A phenylalanine on a helix, with a leucine one turn away, gave this site on an ArsR family transcriptional regulator from Clostridia its greasy centre. Beside it ran a loop, followed by a helix bearing a lysine and an aspartate. All structures, outcomes and effects on binding described here came from prediction, with none measured in a laboratory.

The target, possibly one domain of the protein: MDKKELIAKYKERPITGGVFRITNTKNGKYLLGSGIDMKGSKNLFDFSVSTNSCFHLKLKKDWDLYGAKAFEFDVLDEIEKEPDQETKSFAEDLKILEQMWRERLGGDEY

The starting binder, 80 residues long: SLEEIYEGALQIALMYEEQTDDPKELAKGVAELVANAFGVKDEKIRDKLEKELKKTDYKDKSGADLYRKAVEILKDLLNQ

The binder's first helix laid Gln11, Ile12 and Met15 against target Leu44, with Ile12 also reaching Phe47 and Phe55. Its Tyr16 and Gln19 hydrogen-bonded to the target backbone at Cys54 and Leu57, respectively. From the second helix, Asn36 and Ala37 met target Asn52 and Ser53, while Glu32 formed a salt bridge with Lys60, close to the like charge of Asp64. This design served as the reference until another outscored it.

Ile5→Glu with Glu32→Gln was far inferior by the score. Binder Ile5 had grazed target Phe47, and Glu32 had paired with Lys60. The variant could not be placed reliably, so a new charge beside the ring and a missing charge opposite the lysine were both plausible causes.

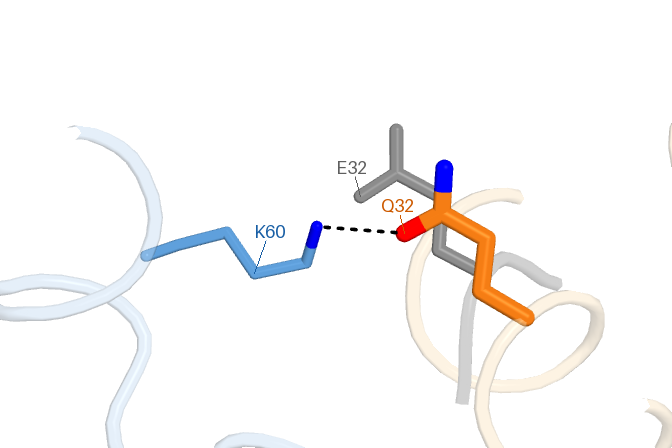
Glu32→Gln near target Lys60, with the old side chain gray, the new one orange and the target blue. Each close-up shows one of several predicted models, with close polar atoms joined by dashes; the text follows the consensus of the predictions, so the two can differ.

Glu4→Leu with Glu32→Ser was inferior by the score. Binder position 4 only brushed target Phe47 either way, while the short, neutral serine barely reached Lys60. New packing elsewhere, on Phe47 and Ser53, apparently did not repay the lost salt bridge.

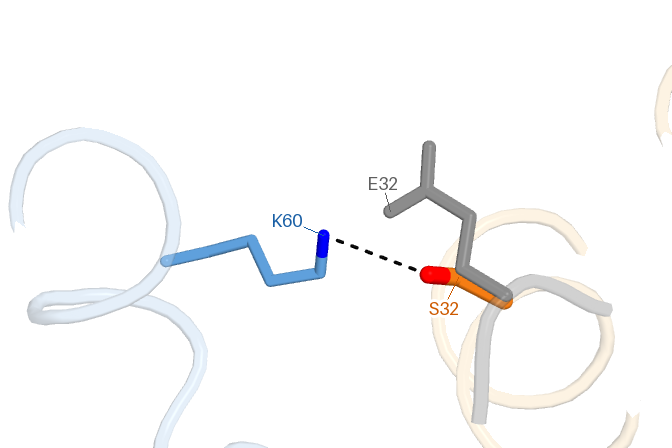
Glu32→Ser beside target Lys60.

Combining Tyr16→Leu and Gln19→Glu gave a far inferior score, and no trustworthy pose. Leucine lacks the hydroxyl with which the binder's tyrosine could bond to target Cys54, and glutamate, unlike glutamine, cannot donate a hydrogen bond. Either might have loosened the hold on the loop.

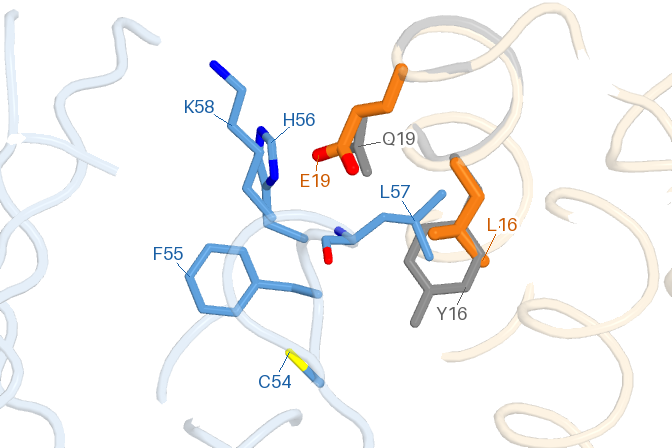
Tyr16→Leu and Gln19→Glu, laid onto the earlier pose, with target Cys54, Phe55, His56 and Leu57.

The design with Ile12→Val and Gln19→His also scored as far inferior, and its placement was uncertain. Valine offers one carbon fewer to target Leu44, Phe47 and Phe55, and a rigid histidine may not reproduce glutamine's bond to the Leu57 backbone.

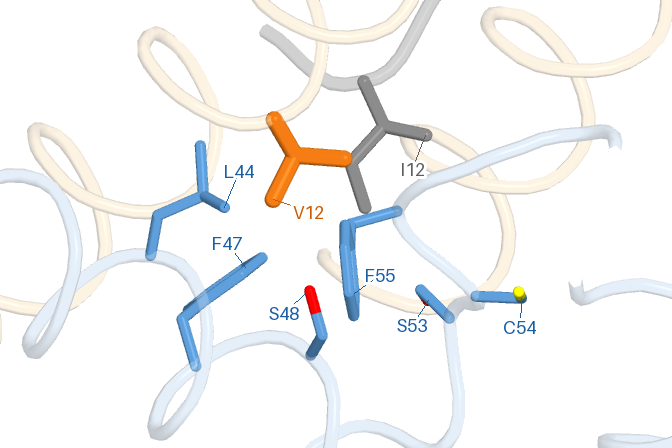
Ile12→Val among target Leu44, Phe47 and Phe55.

Tyr16→Phe with Thr20→Leu was far inferior by the score. Both original residues had packed on target Leu57. The variant had no convincing pose; deleting the hydroxyl that faced Cys54 was one suspect, and the bulkier leucine in the binder's loop another.

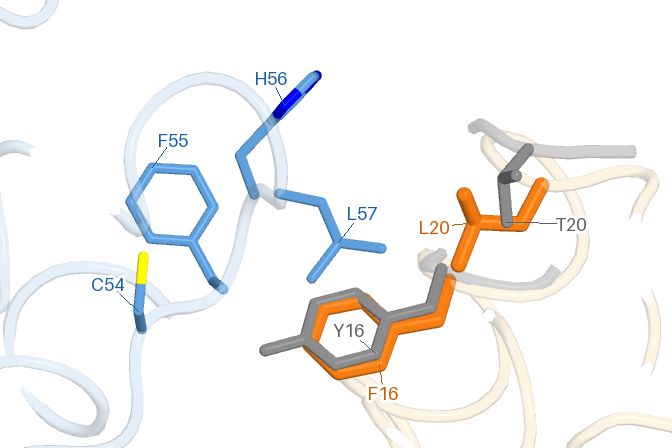
Tyr16→Phe and Thr20→Leu by target residues Cys54 to Leu57.

Gly8→Asn with Ala9→Ser was superior by the score and became the reference. The binder's glycine and alanine had hardly met the target, whereas Asn8 packed on Leu44 and Phe47, and Ser9 on Phe47. Both are polar, but their modest extra bulk probably filled slack around the ring.

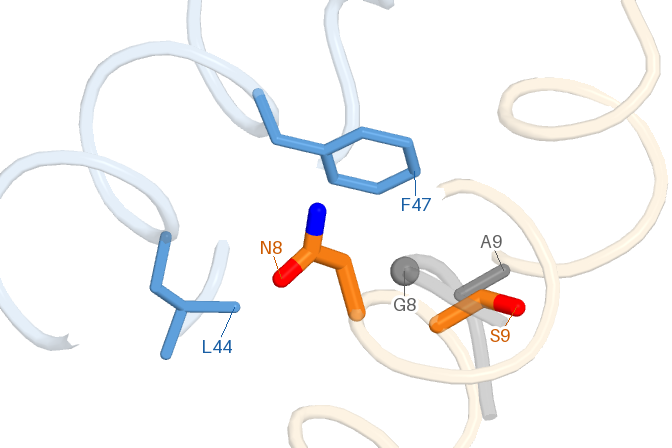
Gly8→Asn and Ala9→Ser beside target Leu44 and Phe47.

Lys48→Glu with Asp65→Gln, in the binder's third and fourth helices, left the score about level. Neither position had a lasting target contact before or after, and the pair was not retained.

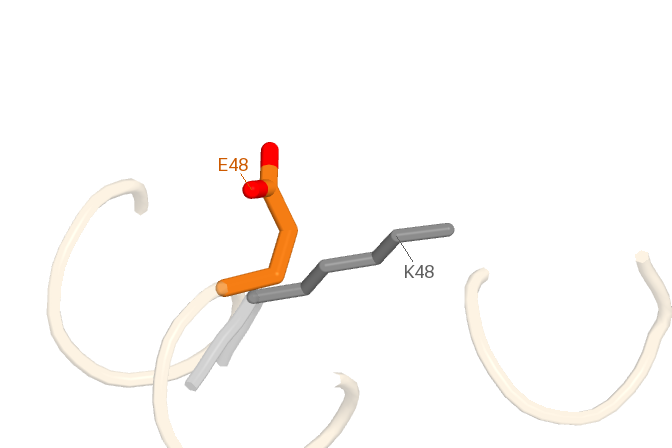
Lys48→Glu, with no target residue close enough to draw.

Asp65→Gln with Tyr67→His proved superior by the score, and both were carried forward. These binder positions made no steady contact with the target, so the interface offered no explanation. Gln65 had just appeared in a level design, but neither substitution was tried alone.

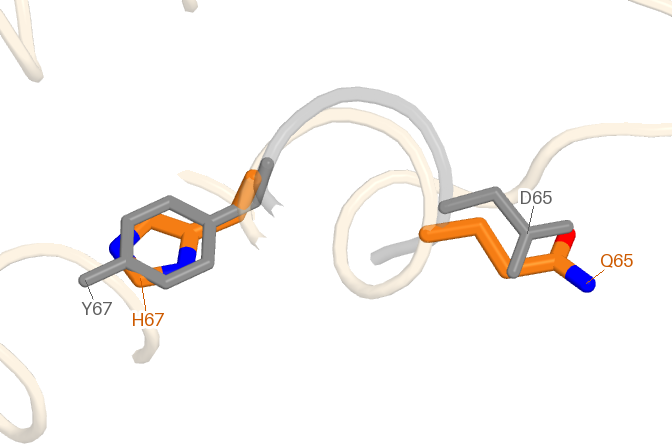
Asp65→Gln and Tyr67→His, with no target residue near enough to show.

Ile5→Phe with Tyr16→Arg was inferior by the score. Binder Phe5 packed on target Phe47, and Arg16 kept the bond to Cys54 and the contact with Leu57. However, Arg16 lost the packing on His56, and binder Gln19 traded its His56 hydrogen bond for one to the Phe55 backbone. A hydrogen-bond donor alone seemed not to replace tyrosine.

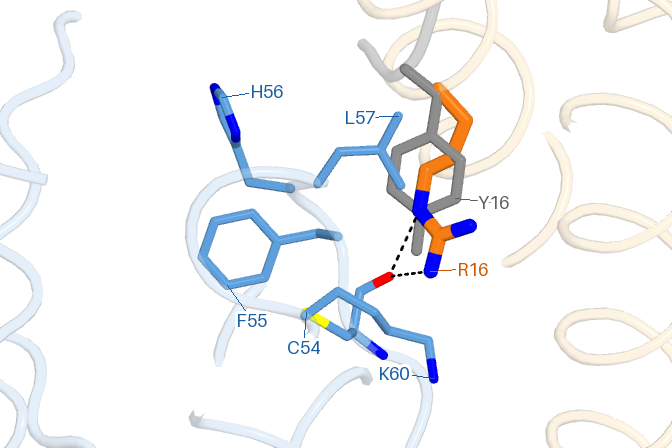
Tyr16→Arg with target Cys54, His56 and Leu57.

For Asn8→Thr with Met15→Phe, the score was far inferior. Binder Thr8 kept target Phe47 but lost Leu44, while position 15 packed on Phe55 either way. A β-branched threonine may span the two residues poorly, though the stiffer Phe15 could also have contributed.

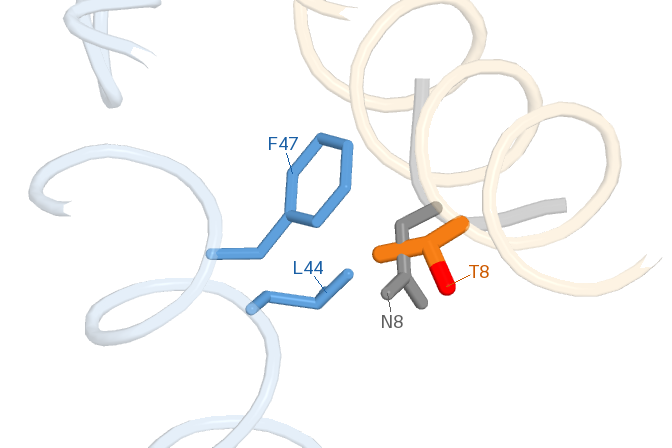
Asn8→Thr next to target Leu44 and Phe47.

Asn8→Asp with Ile12→Val was likewise far inferior by the score. Binder Val12 still touched target Leu44 and Phe47, but Asp8 lost Leu44. Aspartate has nearly the shape of asparagine, so its charge may have been unwelcome on this hydrophobic patch; the smaller valine remained a suspect too.

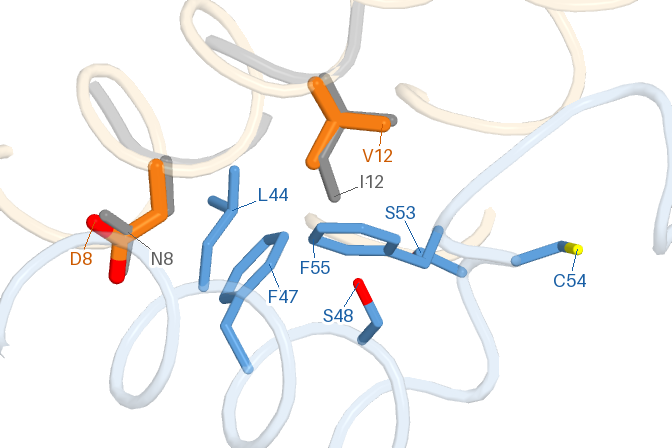
Asn8→Asp and Ile12→Val with target Leu44, Phe47 and Phe55.

Gln11→Arg with Glu32→Leu produced an inferior score. The binder's arginine packed on target Leu44 as glutamine had, whereas leucine only skimmed Lys60. The missing salt bridge was the likelier cost.

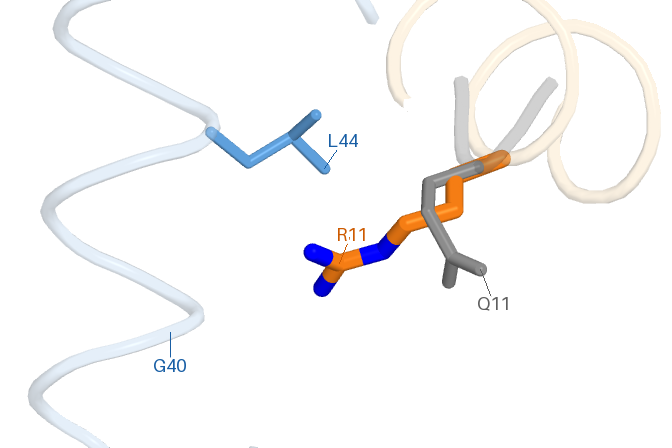
Gln11→Arg near target Gly40 and Leu44.

Ile12→Tyr with Glu32→Ile was far inferior by the score and yielded no dependable pose. Tyrosine may have been too large for the binder position seated against target Leu44 and Phe47, and isoleucine had no charge to offer Lys60.

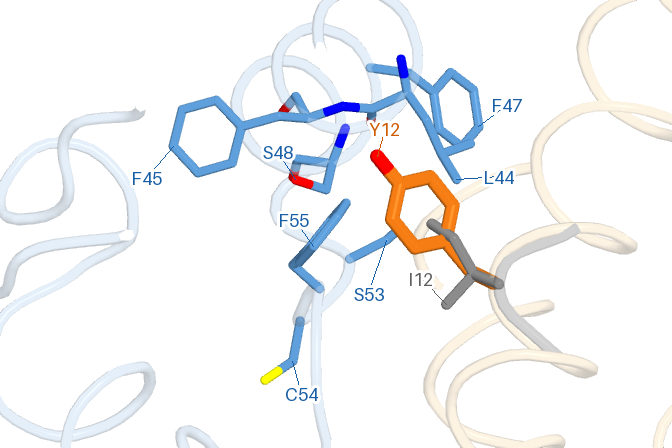
Ile12→Tyr, laid onto the earlier pose, among target Leu44, Phe47 and Phe55.

With Tyr16→Phe and Gln19→Leu, the design scored as far inferior. The binder shifted: Phe16 left target Cys54 for Asn43, Leu44 and Phe47, while Leu19 left His56 and Leu57 for Phe47, Ser48, Ser53 and Phe55. Binder Asn8 and Gln11 lost Leu44, and Thr20 lost Leu57. This suggested that the original polar groups helped hold the helix in register.

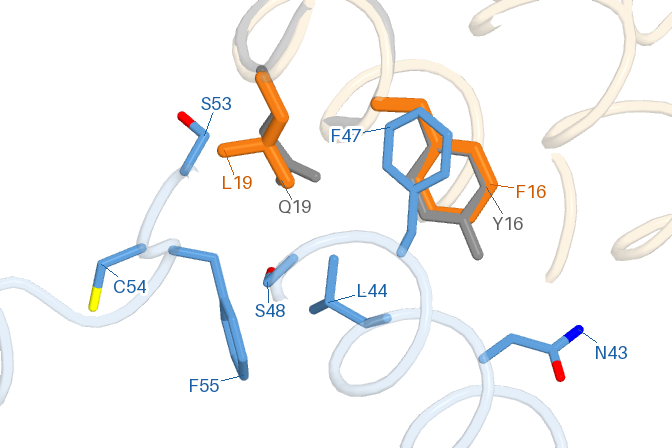
Tyr16→Phe and Gln19→Leu, with the old binder laid onto the new pose, by target Asn43, Leu44, Phe47, Ser53 and Phe55.

Tyr16→Lys with Gly29→Trp was far inferior by the score. Binder Lys16 kept the bond to target Cys54 but gave up His56 and Leu57. Trp29, replacing a glycine that had grazed Leu57, took over that packing and also bonded to Cys54. An indole from the second helix appeared a poor stand-in for the tyrosine ring.

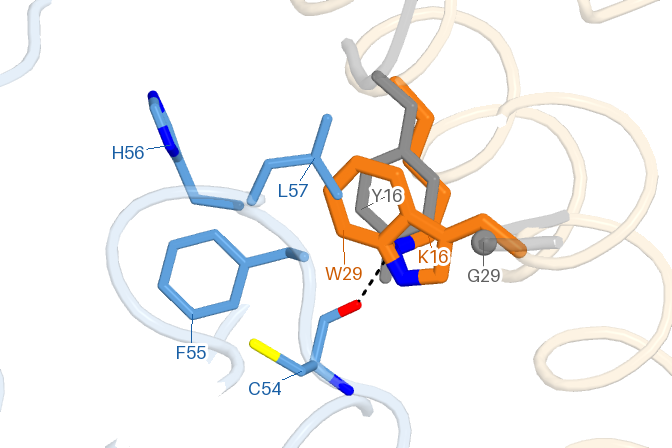
Tyr16→Lys and Gly29→Trp against target Cys54, His56 and Leu57.

Leu33→Ser with Asn36→Leu was roughly equal by the score and was not kept. Binder position 33 stayed in glancing contact with the target loop, and Leu36 retained Ser53 but lost the Asn52 backbone bond. That bond looked dispensable, although new packing of binder Glu25 on Leu57 may have compensated.

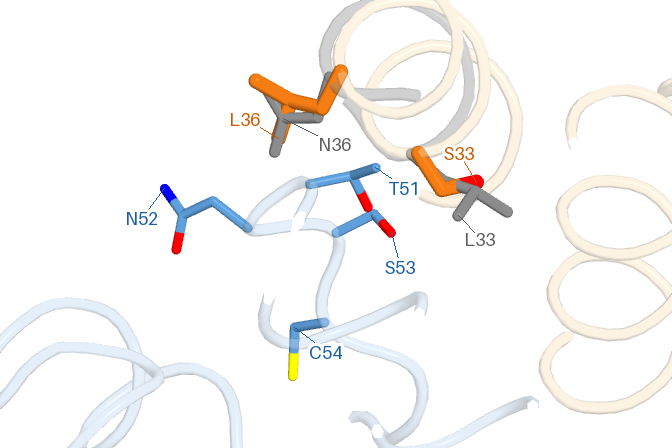
Leu33→Ser and Asn36→Leu by target Asn52, Ser53 and Cys54.

Leu14→Lys with Gly29→Ala was superior by the score and became the reference. Binder Ala29 packed on target Leu57, which glycine had scarcely reached, and alanine also favors a helix. The methyl group was the visible gain, but Lys14, which like the leucine made no steady target contact, could have helped indirectly.

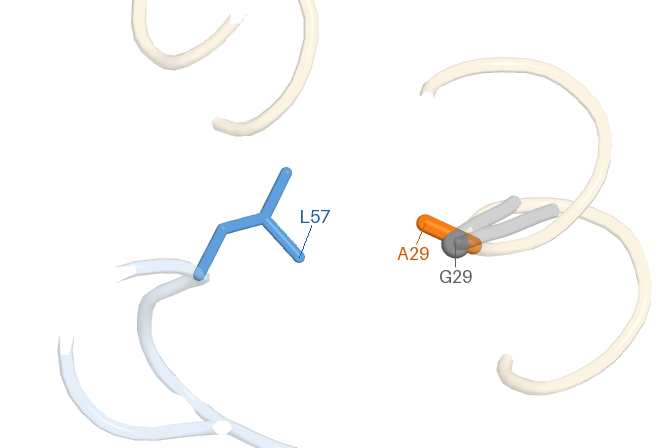
Gly29→Ala beside target Leu57.

Thr20→Asn with Glu32→Gln was far inferior by the score. Binder Asn20 still packed on target Leu57, and Ala37 gained a backbone bond to Ser53, but Gln32 barely met Lys60. Since glutamine preserves glutamate's size, the result pointed to the charge, though Asn20 could have shared the blame.

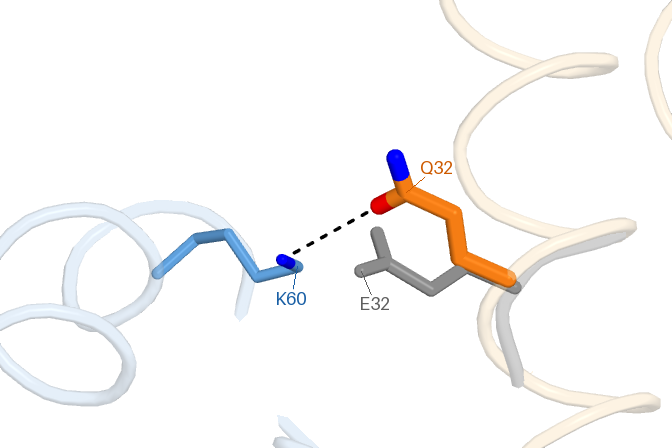
Glu32→Gln opposite target Lys60.

The best design overall carried Gly8→Asn, Ala9→Ser, Leu14→Lys, Gly29→Ala, Asp65→Gln and Tyr67→His. It was far superior to the start by the score, and its interface was predicted with confidence.

Its sequence: SLEEIYENSLQIAKMYEEQTDDPKELAKAVAELVANAFGVKDEKIRDKLEKELKKTDYKDKSGAQLHRKAVEILKDLLNQ

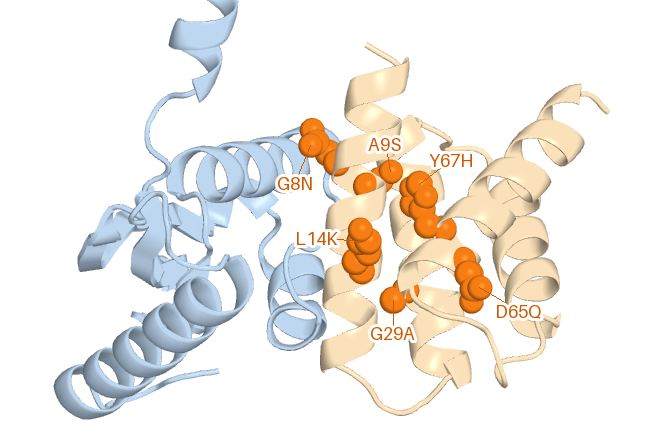
The final complex, target pale blue and binder pale orange, with side chains that differ from the start as orange spheres.

Since substitutions came in pairs, the preferences at single positions remained inferences. Against target Leu44 and Phe47, the predictions favored close, moderate-sized packing from binder Asn8, Ser9 and Ile12, with Ile5 and Gln11 alongside and Met15 on Phe55. Designs with threonine or aspartate at 8, or valine or tyrosine at 12, all fared much worse.

Along target Cys54 to Leu57, they favored binder Tyr16, which combined a ring with a bond to the backbone, and Gln19, whose amide could bond to both His56 and Leu57. Thr20 and a small Ala29 completed the packing on Leu57, while positions 33 and 36 looked more forgiving. Opposite target Lys60, they favored Glu32 despite nearby Asp64, as every design with a neutral residue there lost ground. The changes to avoid for predicted binding were removing that charge, replacing the polar groups at 16 and 19 with hydrocarbon, and putting large rings at 12 or 29.